The starting design is a 90-residue helical minibinder that rests its second and third helices against a cyclophilin TM1367-like domain-containing protein from Nitrososphaerota.

Target sequence: MMETCALSRIPAKVKSSITFSENGLIAELQDLARSGMPYKVRLRFSGGVEAVCELEDDSELEKLLQESPFTAEANRWGDEIYFDLPIKLKLKGERTLMEVGEVAYWPEGNSLCLFFGPTPASRGDKPVAYSKVKPLGRVVEGLEDLRKVKDGEEIRVEITRG

Starting binder: QSKKNLKEYFEMRIEGIKMFLEALLKAEAAGGSGSSGSKMSEKELFKFYKSFYDAIEASDFEDMEDKKEVQRELQDAFLEFREARARQNQ

Predicted starting complex, target first:
Amino acid sequence: MMETCALSRIPAKVKSSITFSENGLIAELQDLARSGMPYKVRLRFSGGVEAVCELEDDSELEKLLQESPFTAEANRWGDEIYFDLPIKLKLKGERTLMEVGEVAYWPEGNSLCLFFGPTPASRGDKPVAYSKVKPLGRVVEGLEDLRKVKDGEEIRVEITRG
Amino acid sequence: QSKKNLKEYFEMRIEGIKMFLEALLKAEAAGGSGSSGSKMSEKELFKFYKSFYDAIEASDFEDMEDKKEVQRELQDAFLEFREARARQNQ
């Protein structure tokens, strides 16, 4: 169902065209709604934990999407989990101070990092990366359950553009 | 050796690591950037650190406060080196 307010701002001749091609307009609006954080990364850990991350629109993440699905190995470092990626991304680290729930790329380890609390590098309650990372998004499902993930668990990684 | 010696064991290992890191810092300063194979990358340094971090995590300490203290000592040794290296590179 098209939103009436959006249609009211469109010229009359365009309104008749829009009515005719309703499915095309709906698809275009869905594309616009996905522009902020379009990549979804689902993680299934061998110990039974599941988590979902949403990541920003970046052309390097499209390369990673082409490798999906893949398996990886969880590395636990305090309240951080990181795992190696099957390809190297051309992204530079920006900062080490993170917020709980952030997901970032670690260039030096070629890893995706999930921060859910203090790391050994932290001086307070906020996560701190070992070295500069590129923030990419957030954990949107399963954040608290990440504490149950053990070092060495297998991860099944599925990435979609949604 | 007994469980009560784990703290002493790891503290001796950390002292050795500190001596190595001090020597590495001096070698990197003398060689500067571009010296063949003398400078340890951040990735290599993290792998070195992580190997000891993992060994402590896997160890069966009777006193968990001793374990936390040893982990803090390890982290401090590497942090001090990384901060000193950063000052040299400025």
């Amino acid at each position: 169902m098209m939103e009436t307010c959006a249609l009211s701002r469109i010229p009359a001749k365009v309104k008749s065209s829009i009515t005719f091609s309703e499915n095309g307009l709906i698809a275009e609006l869905q594309d616009l709604a996905r522009s902020g954080m379009p990549y979804k990364v689902r993680l299934r850990f061998s110990g039974g934990v599941e988590a979902v991350c949403e990541l920003e629109d970046d052309s390097e993440l499209e390369k990673l999407l082409q490798e999906s699905p893949f398996t990886a190995e969880a590395n636990r470092w305090g309240d951080e989990i990181y795992f190696d990626l099957p390809i190297k991304l051309k992204l530079k680290g920006e900062r080490t101070l993170m917020e709980v729930g952030e997901v970032a790329y670690w260039p030096e380890g070629n890893s995706l990092c999930l921060f859910f609390g203090p790391t050994p590098a932290s001086r307070g309650d906020k996560p701190v990366a070992y070295s500069k990372v590129k923030p990419l998004g957030r954990v949107v499902e399963g954040l608290e359950d990440l504490r149950k993930v053990k070092d060495g668990e297998e991860i099944r990684v599925e990435i979609t553009r949604g | 050796q007994s469980k009560k010696n784990l703290k002493e064991y790891f503290e001796m290992r950390i002292e050795g690591i500190k001596m190595f890191l001090e020597a590495l810092l001096k070698a990197e300063a003398a060689g500067g950037s571009g010296s063949s194979g003398s400078k340890m990358s951040e990735k290599e340094l993290f792998k070195f650190y992580k190997s000891f971090y993992d060994a402590i995590e896997a160890s069966d300490f009777e006193d968990m406060e001793d374990k936390k203290e040893v982990q803090r000592e390890l982290q401090d040794a590497f942090l001090e080196f990384r901060e000193a290296r950063a000052r040299q590179n400025q």

Every verdict on binding here comes from a predicted interface, so structures and outcomes alike are computed, not measured.

On the binder's helix 2, Phe46, Tyr49, Lys50 and Tyr53 gather around Trp77, which lies on a strand of the target. On helix 3, Gln75 and Arg82 reach the target's loop residues Pro120 and Tyr130. Each design is made from the current lead, the best binder so far, which is initially this one.

The first design carries Y53R and R82F. Tyr53 lies against target Trp77 and Pro120 and hydrogen-bonds to the Gly78 backbone, while Arg82 rests on target Tyr130 and hydrogen-bonds to its backbone. Set against the current lead, the variant's predicted affinity comes out far behind. No reliable pose emerges. Placing a charge beside nonpolar rings and removing a hydrogen-bond donor could each be costly.

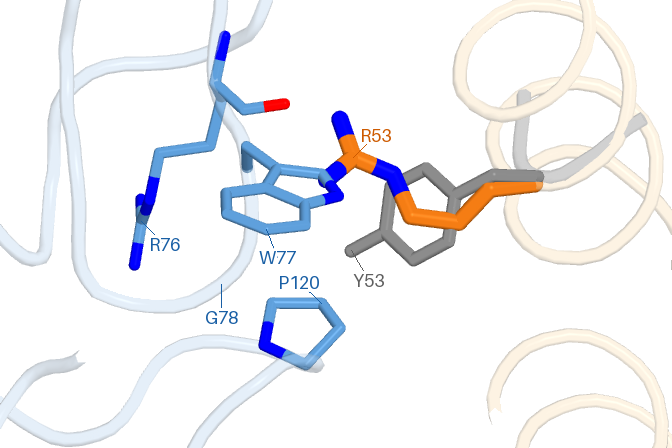
Y53R, overlaid on the earlier pose, with the old side chain gray, the new one orange, and target Trp77, Gly78 and Pro120 blue. Each close-up shows one of several predicted models, with close polar atoms joined by dashes; only those that persist from model to model count as bonds in the text.

K50V and R82D replace Lys50, which leans on target Trp77 and forms a salt bridge with Asp151, and Arg82, the partner of target Tyr130. This binder is predicted to underperform the current lead by a wide margin. It cannot be placed with confidence, perhaps because valine cannot form the salt bridge and aspartate cannot donate arginine's hydrogen bond.

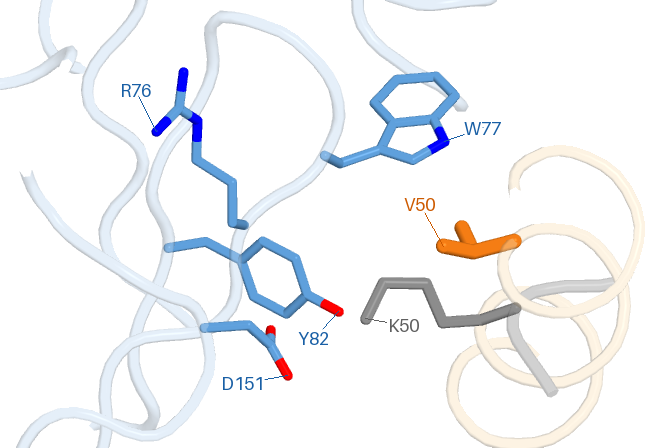
K50V beside target Trp77, Tyr82 and Asp151.

Y49R and Y53R change two tyrosines that touch target Trp77, with Tyr49 also hydrogen-bonding to it. The variant's expected affinity sinks far below that of the current lead. Its binding mode is uncertain, but two flexible, charged chains are plausibly poor substitutes for rings around a tryptophan.

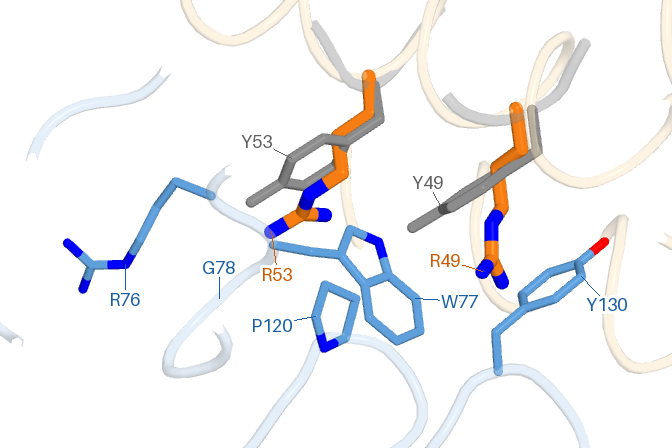
Y49R and Y53R on the earlier pose, near target Trp77, Pro120 and Tyr130.

The next design pairs K43E with F46D. Lys43 touches target Glu108, and Phe46 nestles among target Trp77, Tyr82, Trp106 and Tyr130. Computed affinity comes out far behind the current lead's, with no dependable pose. Burying aspartate among aromatic rings would strip water from its charge, and the new glutamate may repel Glu108.

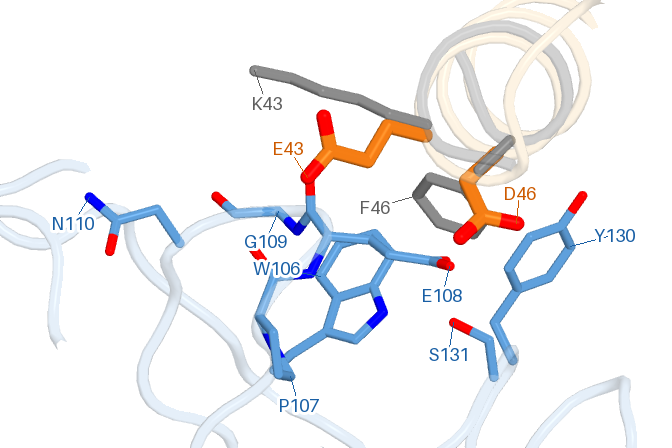
K43E and F46D on the earlier pose, near target Trp106, Glu108 and Tyr130.

E42L and Y53Q alter Glu42, which sits against the like-charged target Glu108, and Tyr53, beside target Trp77, Gly78 and Pro120. This binder is predicted to roughly match the current lead, which stays in place. Leu42 touches target Glu108 and Tyr130, while Gln53 keeps only Pro120. Either the tyrosine is dispensable or relief of the repulsion at position 42 offsets its loss.

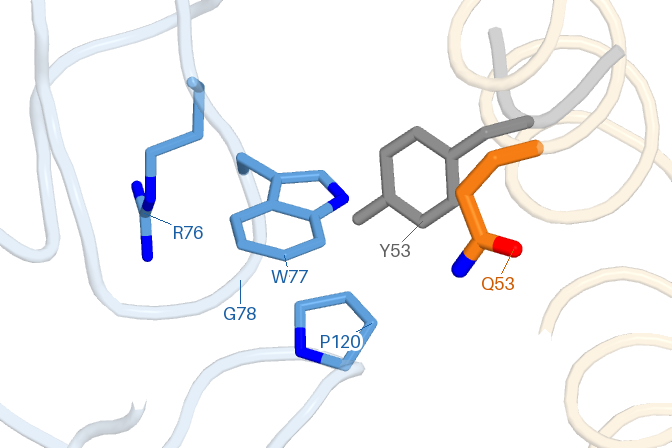
Y53Q beside target Trp77, Gly78 and Pro120.

E73M and L79F both fall on helix 3, where Glu73 has no lasting contact and Leu79 only grazes target Arg123. Modelled affinity rises above that of the current lead, and both mutations are carried forward. Met73 stays off the interface, while Phe79 settles against target Ala121 and Tyr130. The larger ring probably covers surface that leucine could not, though neither mutation is tested alone.

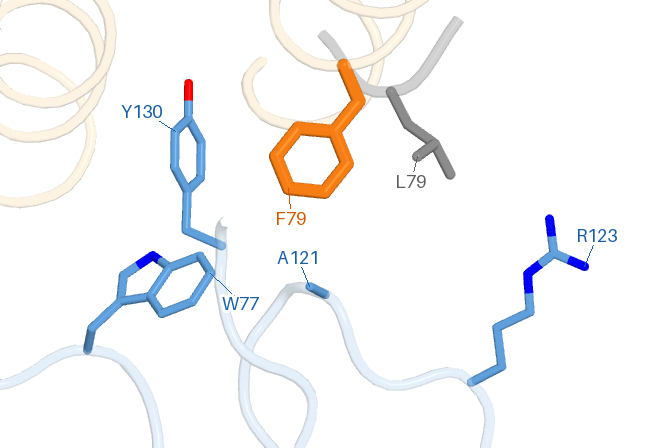
L79F beside target Ala121, Arg123 and Tyr130.

E42Y and F46Y put tyrosines in place of Glu42, next to target Glu108, and Phe46, within the target's aromatic cluster. Against the current lead, predicted affinity comes out far behind. No trustworthy pose results. Tyrosine adds just a hydroxyl to phenylalanine, but that group may lack room or a partner here; the bulk at position 42 could also contribute.

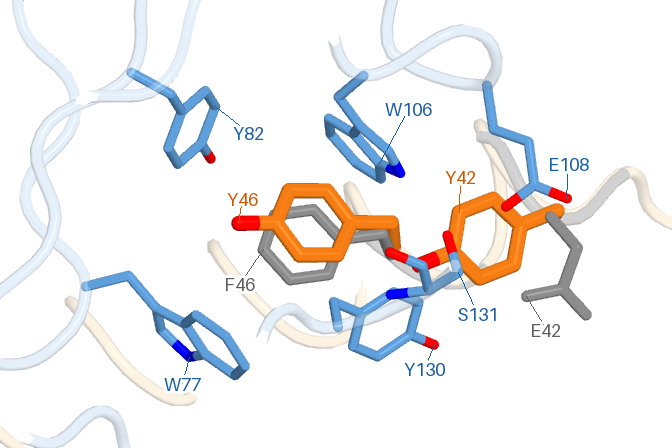
E42Y and F46Y on the earlier pose, near target Trp77, Trp106, Glu108 and Tyr130.

F46L and Y53F change Phe46, amid the four target rings, and Tyr53, which bonds to the backbone of target Gly78. This binder is expected to greatly underperform the current lead. Leu46 still touches all four rings, but Phe53 retains only target Pro120, and binder Tyr49 loses its hydrogen bond to target Trp77. Leucine may fill the cluster less well despite having the same neighbours, or the lost hydrogen bonds may matter.

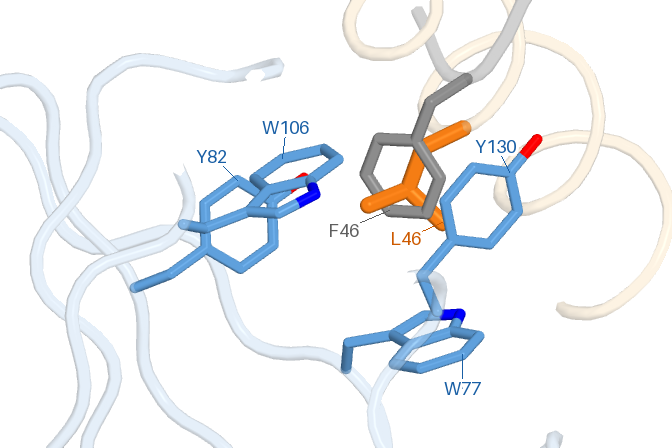
F46L among target Trp77, Tyr82, Trp106 and Tyr130.

F46Y now appears with R82I, so both mutations replace residues that touch target Tyr130. Computed affinity drops far below the current lead's, and the pose is unresolved. Isoleucine's side chain cannot hydrogen-bond as arginine's does, though a second setback involving Tyr46 also casts suspicion on its hydroxyl.

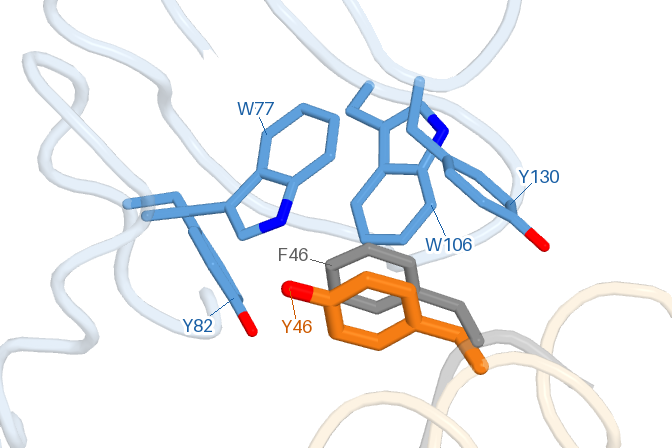
F46Y on the earlier pose, among target Trp77, Tyr82, Trp106 and Tyr130.

K50E and R82N exchange the lysine paired with target Asp151 and the arginine lying on target Tyr130. Predicted affinity comes out far behind the current lead's. Glu50 still touches target Trp77 but has no salt bridge, and Asn82 keeps the backbone hydrogen bond without the packing. The binder shifts, with Tyr49 trading its hydrogen bond to target Trp77 for one to the Pro120 backbone, and Tyr53 leaving target Trp77 and Gly78. Charge reversal near Asp151 is a plausible contributor.

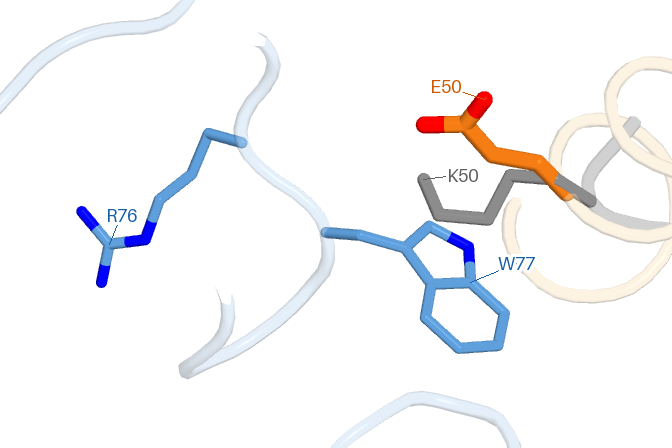
K50E near target Arg76 and Trp77, with the old binder overlaid on the new pose.

M19A and Y53H change Met19, on helix 1 with no regular target contact, and Tyr53, against target Trp77, Gly78 and Pro120. This binder is predicted to underperform the current lead. His53 preserves the packing but not the bond to Gly78. That loss may count, or alanine may subtly loosen the binder's own fold.

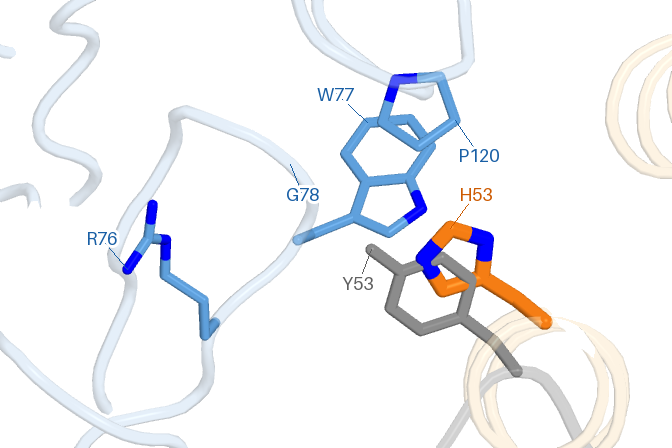
Y53H beside target Trp77, Gly78 and Pro120.

Y53D and F79A replace two rings, Tyr53 on target Trp77 and Pro120, and Phe79 on target Ala121 and Tyr130. Expected affinity falls below the current lead's. Asp53 only brushes its neighbours and Ala79 makes no lasting contact. Elsewhere, binder Gln75 loses its hydrogen bond, although it gains another contact, as do Lys43 and Tyr49. Those gains apparently cannot replace the missing packing.

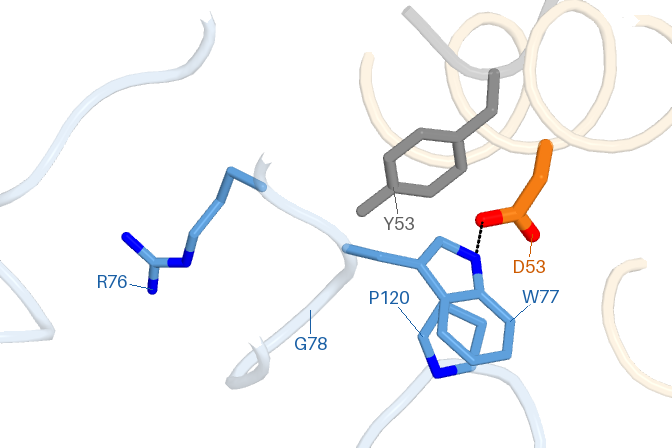
Y53D beside target Trp77, Gly78 and Pro120.

F46E and Y49D substitute acids for Phe46, in the aromatic cluster, and Tyr49, bonded to target Trp77. Set against the current lead, modelled affinity comes out far behind. No convincing pose is found, consistent with the cost of pressing negative charges into a largely nonpolar patch.

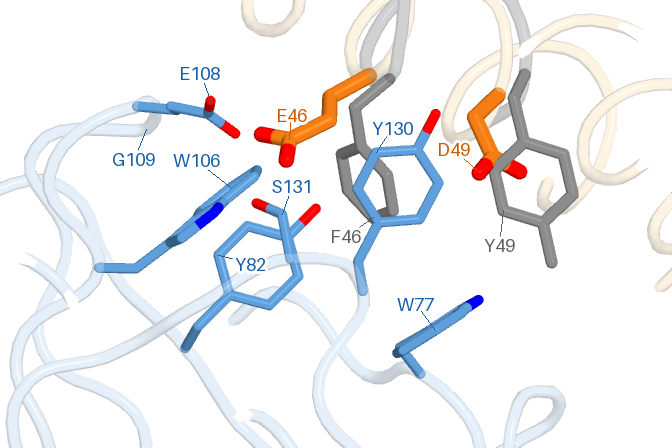
F46E and Y49D on the earlier pose, near target Trp77, Tyr82, Trp106 and Tyr130.

Y53M and D54R alter Tyr53, on target Trp77 and Pro120, and Asp54, close to the like-charged target Asp151. This binder is predicted to fall far short of the current lead. Arginine might seem a natural partner for Asp151, but without a reliable pose there are no contacts to explain the result.

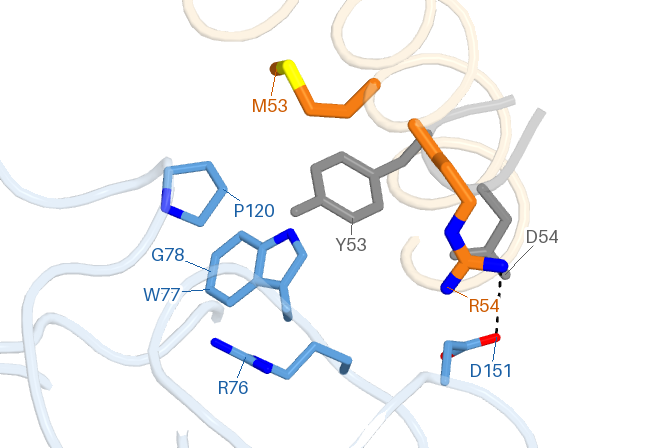
Y53M and D54R near target Trp77, Pro120 and Asp151.

Q71V and Q75A lie on helix 3. Gln71 has no persistent contact, while Gln75 touches target Pro120 and hydrogen-bonds to its backbone. Predicted affinity climbs far above the current lead's, and both mutations are kept. Val71 makes no steady contact and Ala75 merely skims Pro120, so the contacts do not explain the gain. Alanine may stabilize the helix or let it sit more comfortably against the loop.

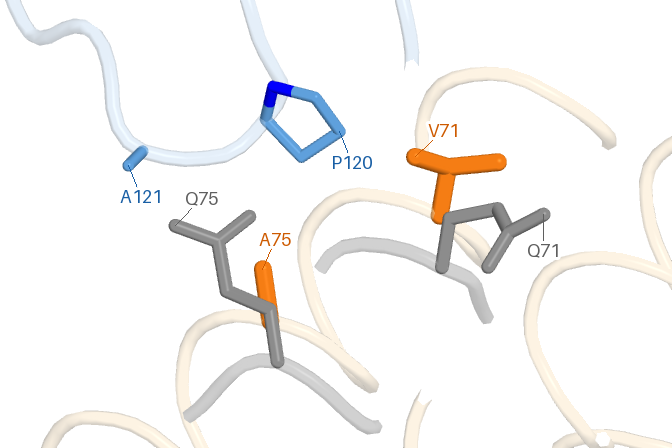
Q71V and Q75A near target Pro120 and Ala121.

E42L and R82K replace Glu42, beside target Glu108, and Arg82, on target Tyr130. Computed affinity comes out about even with the current lead's, and neither mutation is kept. Leu42 touches Glu108 and bonds through its own backbone to Tyr130. Lys82 reproduces arginine's packing and hydrogen bond, suggesting that another long donor can serve, while removing the like-charge pair brings no evident benefit.

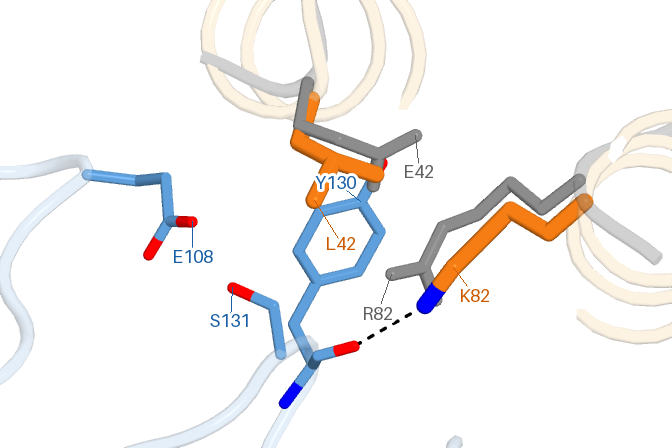
E42L and R82K near target Glu108, Tyr130 and Ser131.

R13K and Y53T change Arg13, off the interface on helix 1, and Tyr53, still against target Trp77, Gly78 and Pro120. This binder is predicted to outperform the current lead and takes its place. Thr53 touches Pro120 and hydrogen-bonds to Trp77, as binder Tyr49 gives up its own bond to that residue. Binder Asp76 also gains a salt bridge with target Arg123. The compact threonine may permit a better fit, although its effect is not separated from that of R13K.

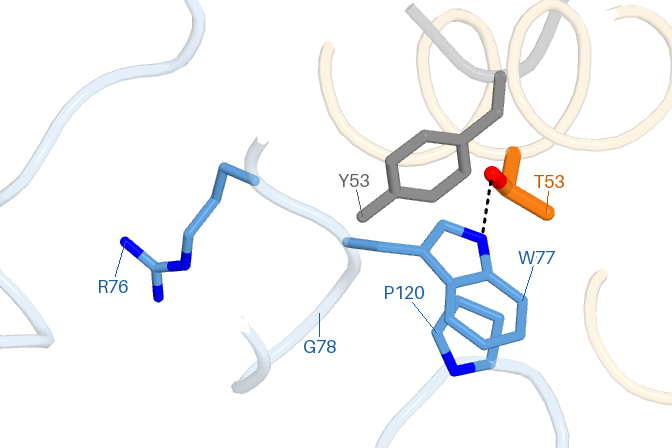
Y53T beside target Trp77, Gly78 and Pro120.

M19A and A75R replace Met19, which lacks a target partner, and Ala75, in light contact with target Pro120. Expected affinity stays about level, and the current lead is retained. Arg75 reaches target Ala121 and Arg123 and bonds to the Ser122 backbone. These gains may be cancelled by repulsion from Arg123 and by binder Phe79 losing contact with target Tyr130.

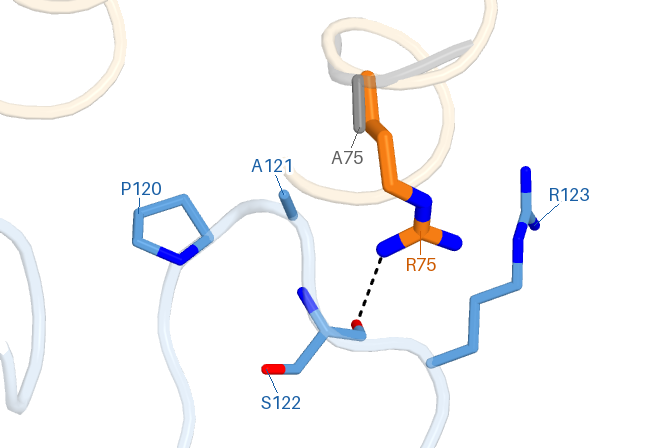
A75R near target Pro120, Ala121, Ser122 and Arg123.

The best design overall carries R13K, Y53T, Q71V, E73M, Q75A and L79F. Its interface is modelled with confidence, and its predicted binding is far better than that of the start.

Final binder: QSKKNLKEYFEMKIEGIKMFLEALLKAEAAGGSGSSGSKMSEKELFKFYKSFTDAIEASDFEDMEDKKEVVRMLADAFFEFREARARQNQ

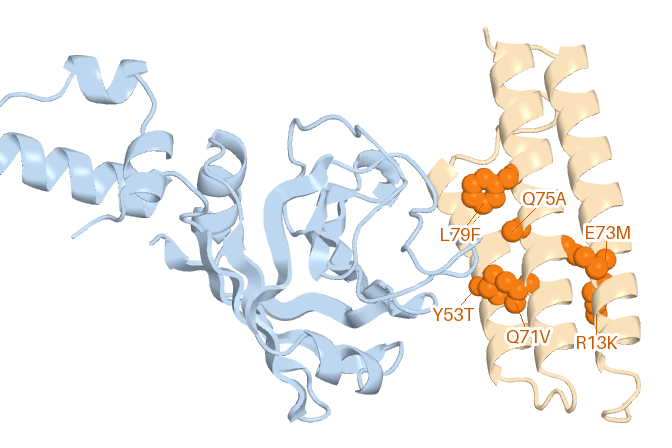
The final complex, with the target pale blue, the binder pale orange, and side chains that differ from the start as orange spheres.

The predictions favor a binder that covers the target's aromatic patch with helix 2 and its neighbouring loops with helix 3. Because mutations come in pairs, preferences at single positions are inferences. The clearest is phenylalanine at binder position 46, among target Trp77, Tyr82, Trp106 and Tyr130. Around it, the favored design has Tyr49 against target Trp77 and Tyr130, Lys50 bridging to target Asp151, and Lys43 bridging to target Asp84. Position 53 need not be aromatic, since threonine supplies both a hydrogen bond to target Trp77 and contact with Pro120.

On helix 3, the predictions favor compact nonpolar residues at 71 and 75 near target Pro120, an acid at 76 facing target Arg123, and phenylalanine at 79 over target Ala121 and Tyr130. Position 82 suits a long hydrogen-bond donor, arginine or lysine, lying along target Tyr130. The choices to avoid are those seen only in designs with weaker predicted binding: an acid, tyrosine or leucine at 46, a charge at 49 or 53, loss of the positive charge at 50, and a short or purely hydrophobic side chain at 82.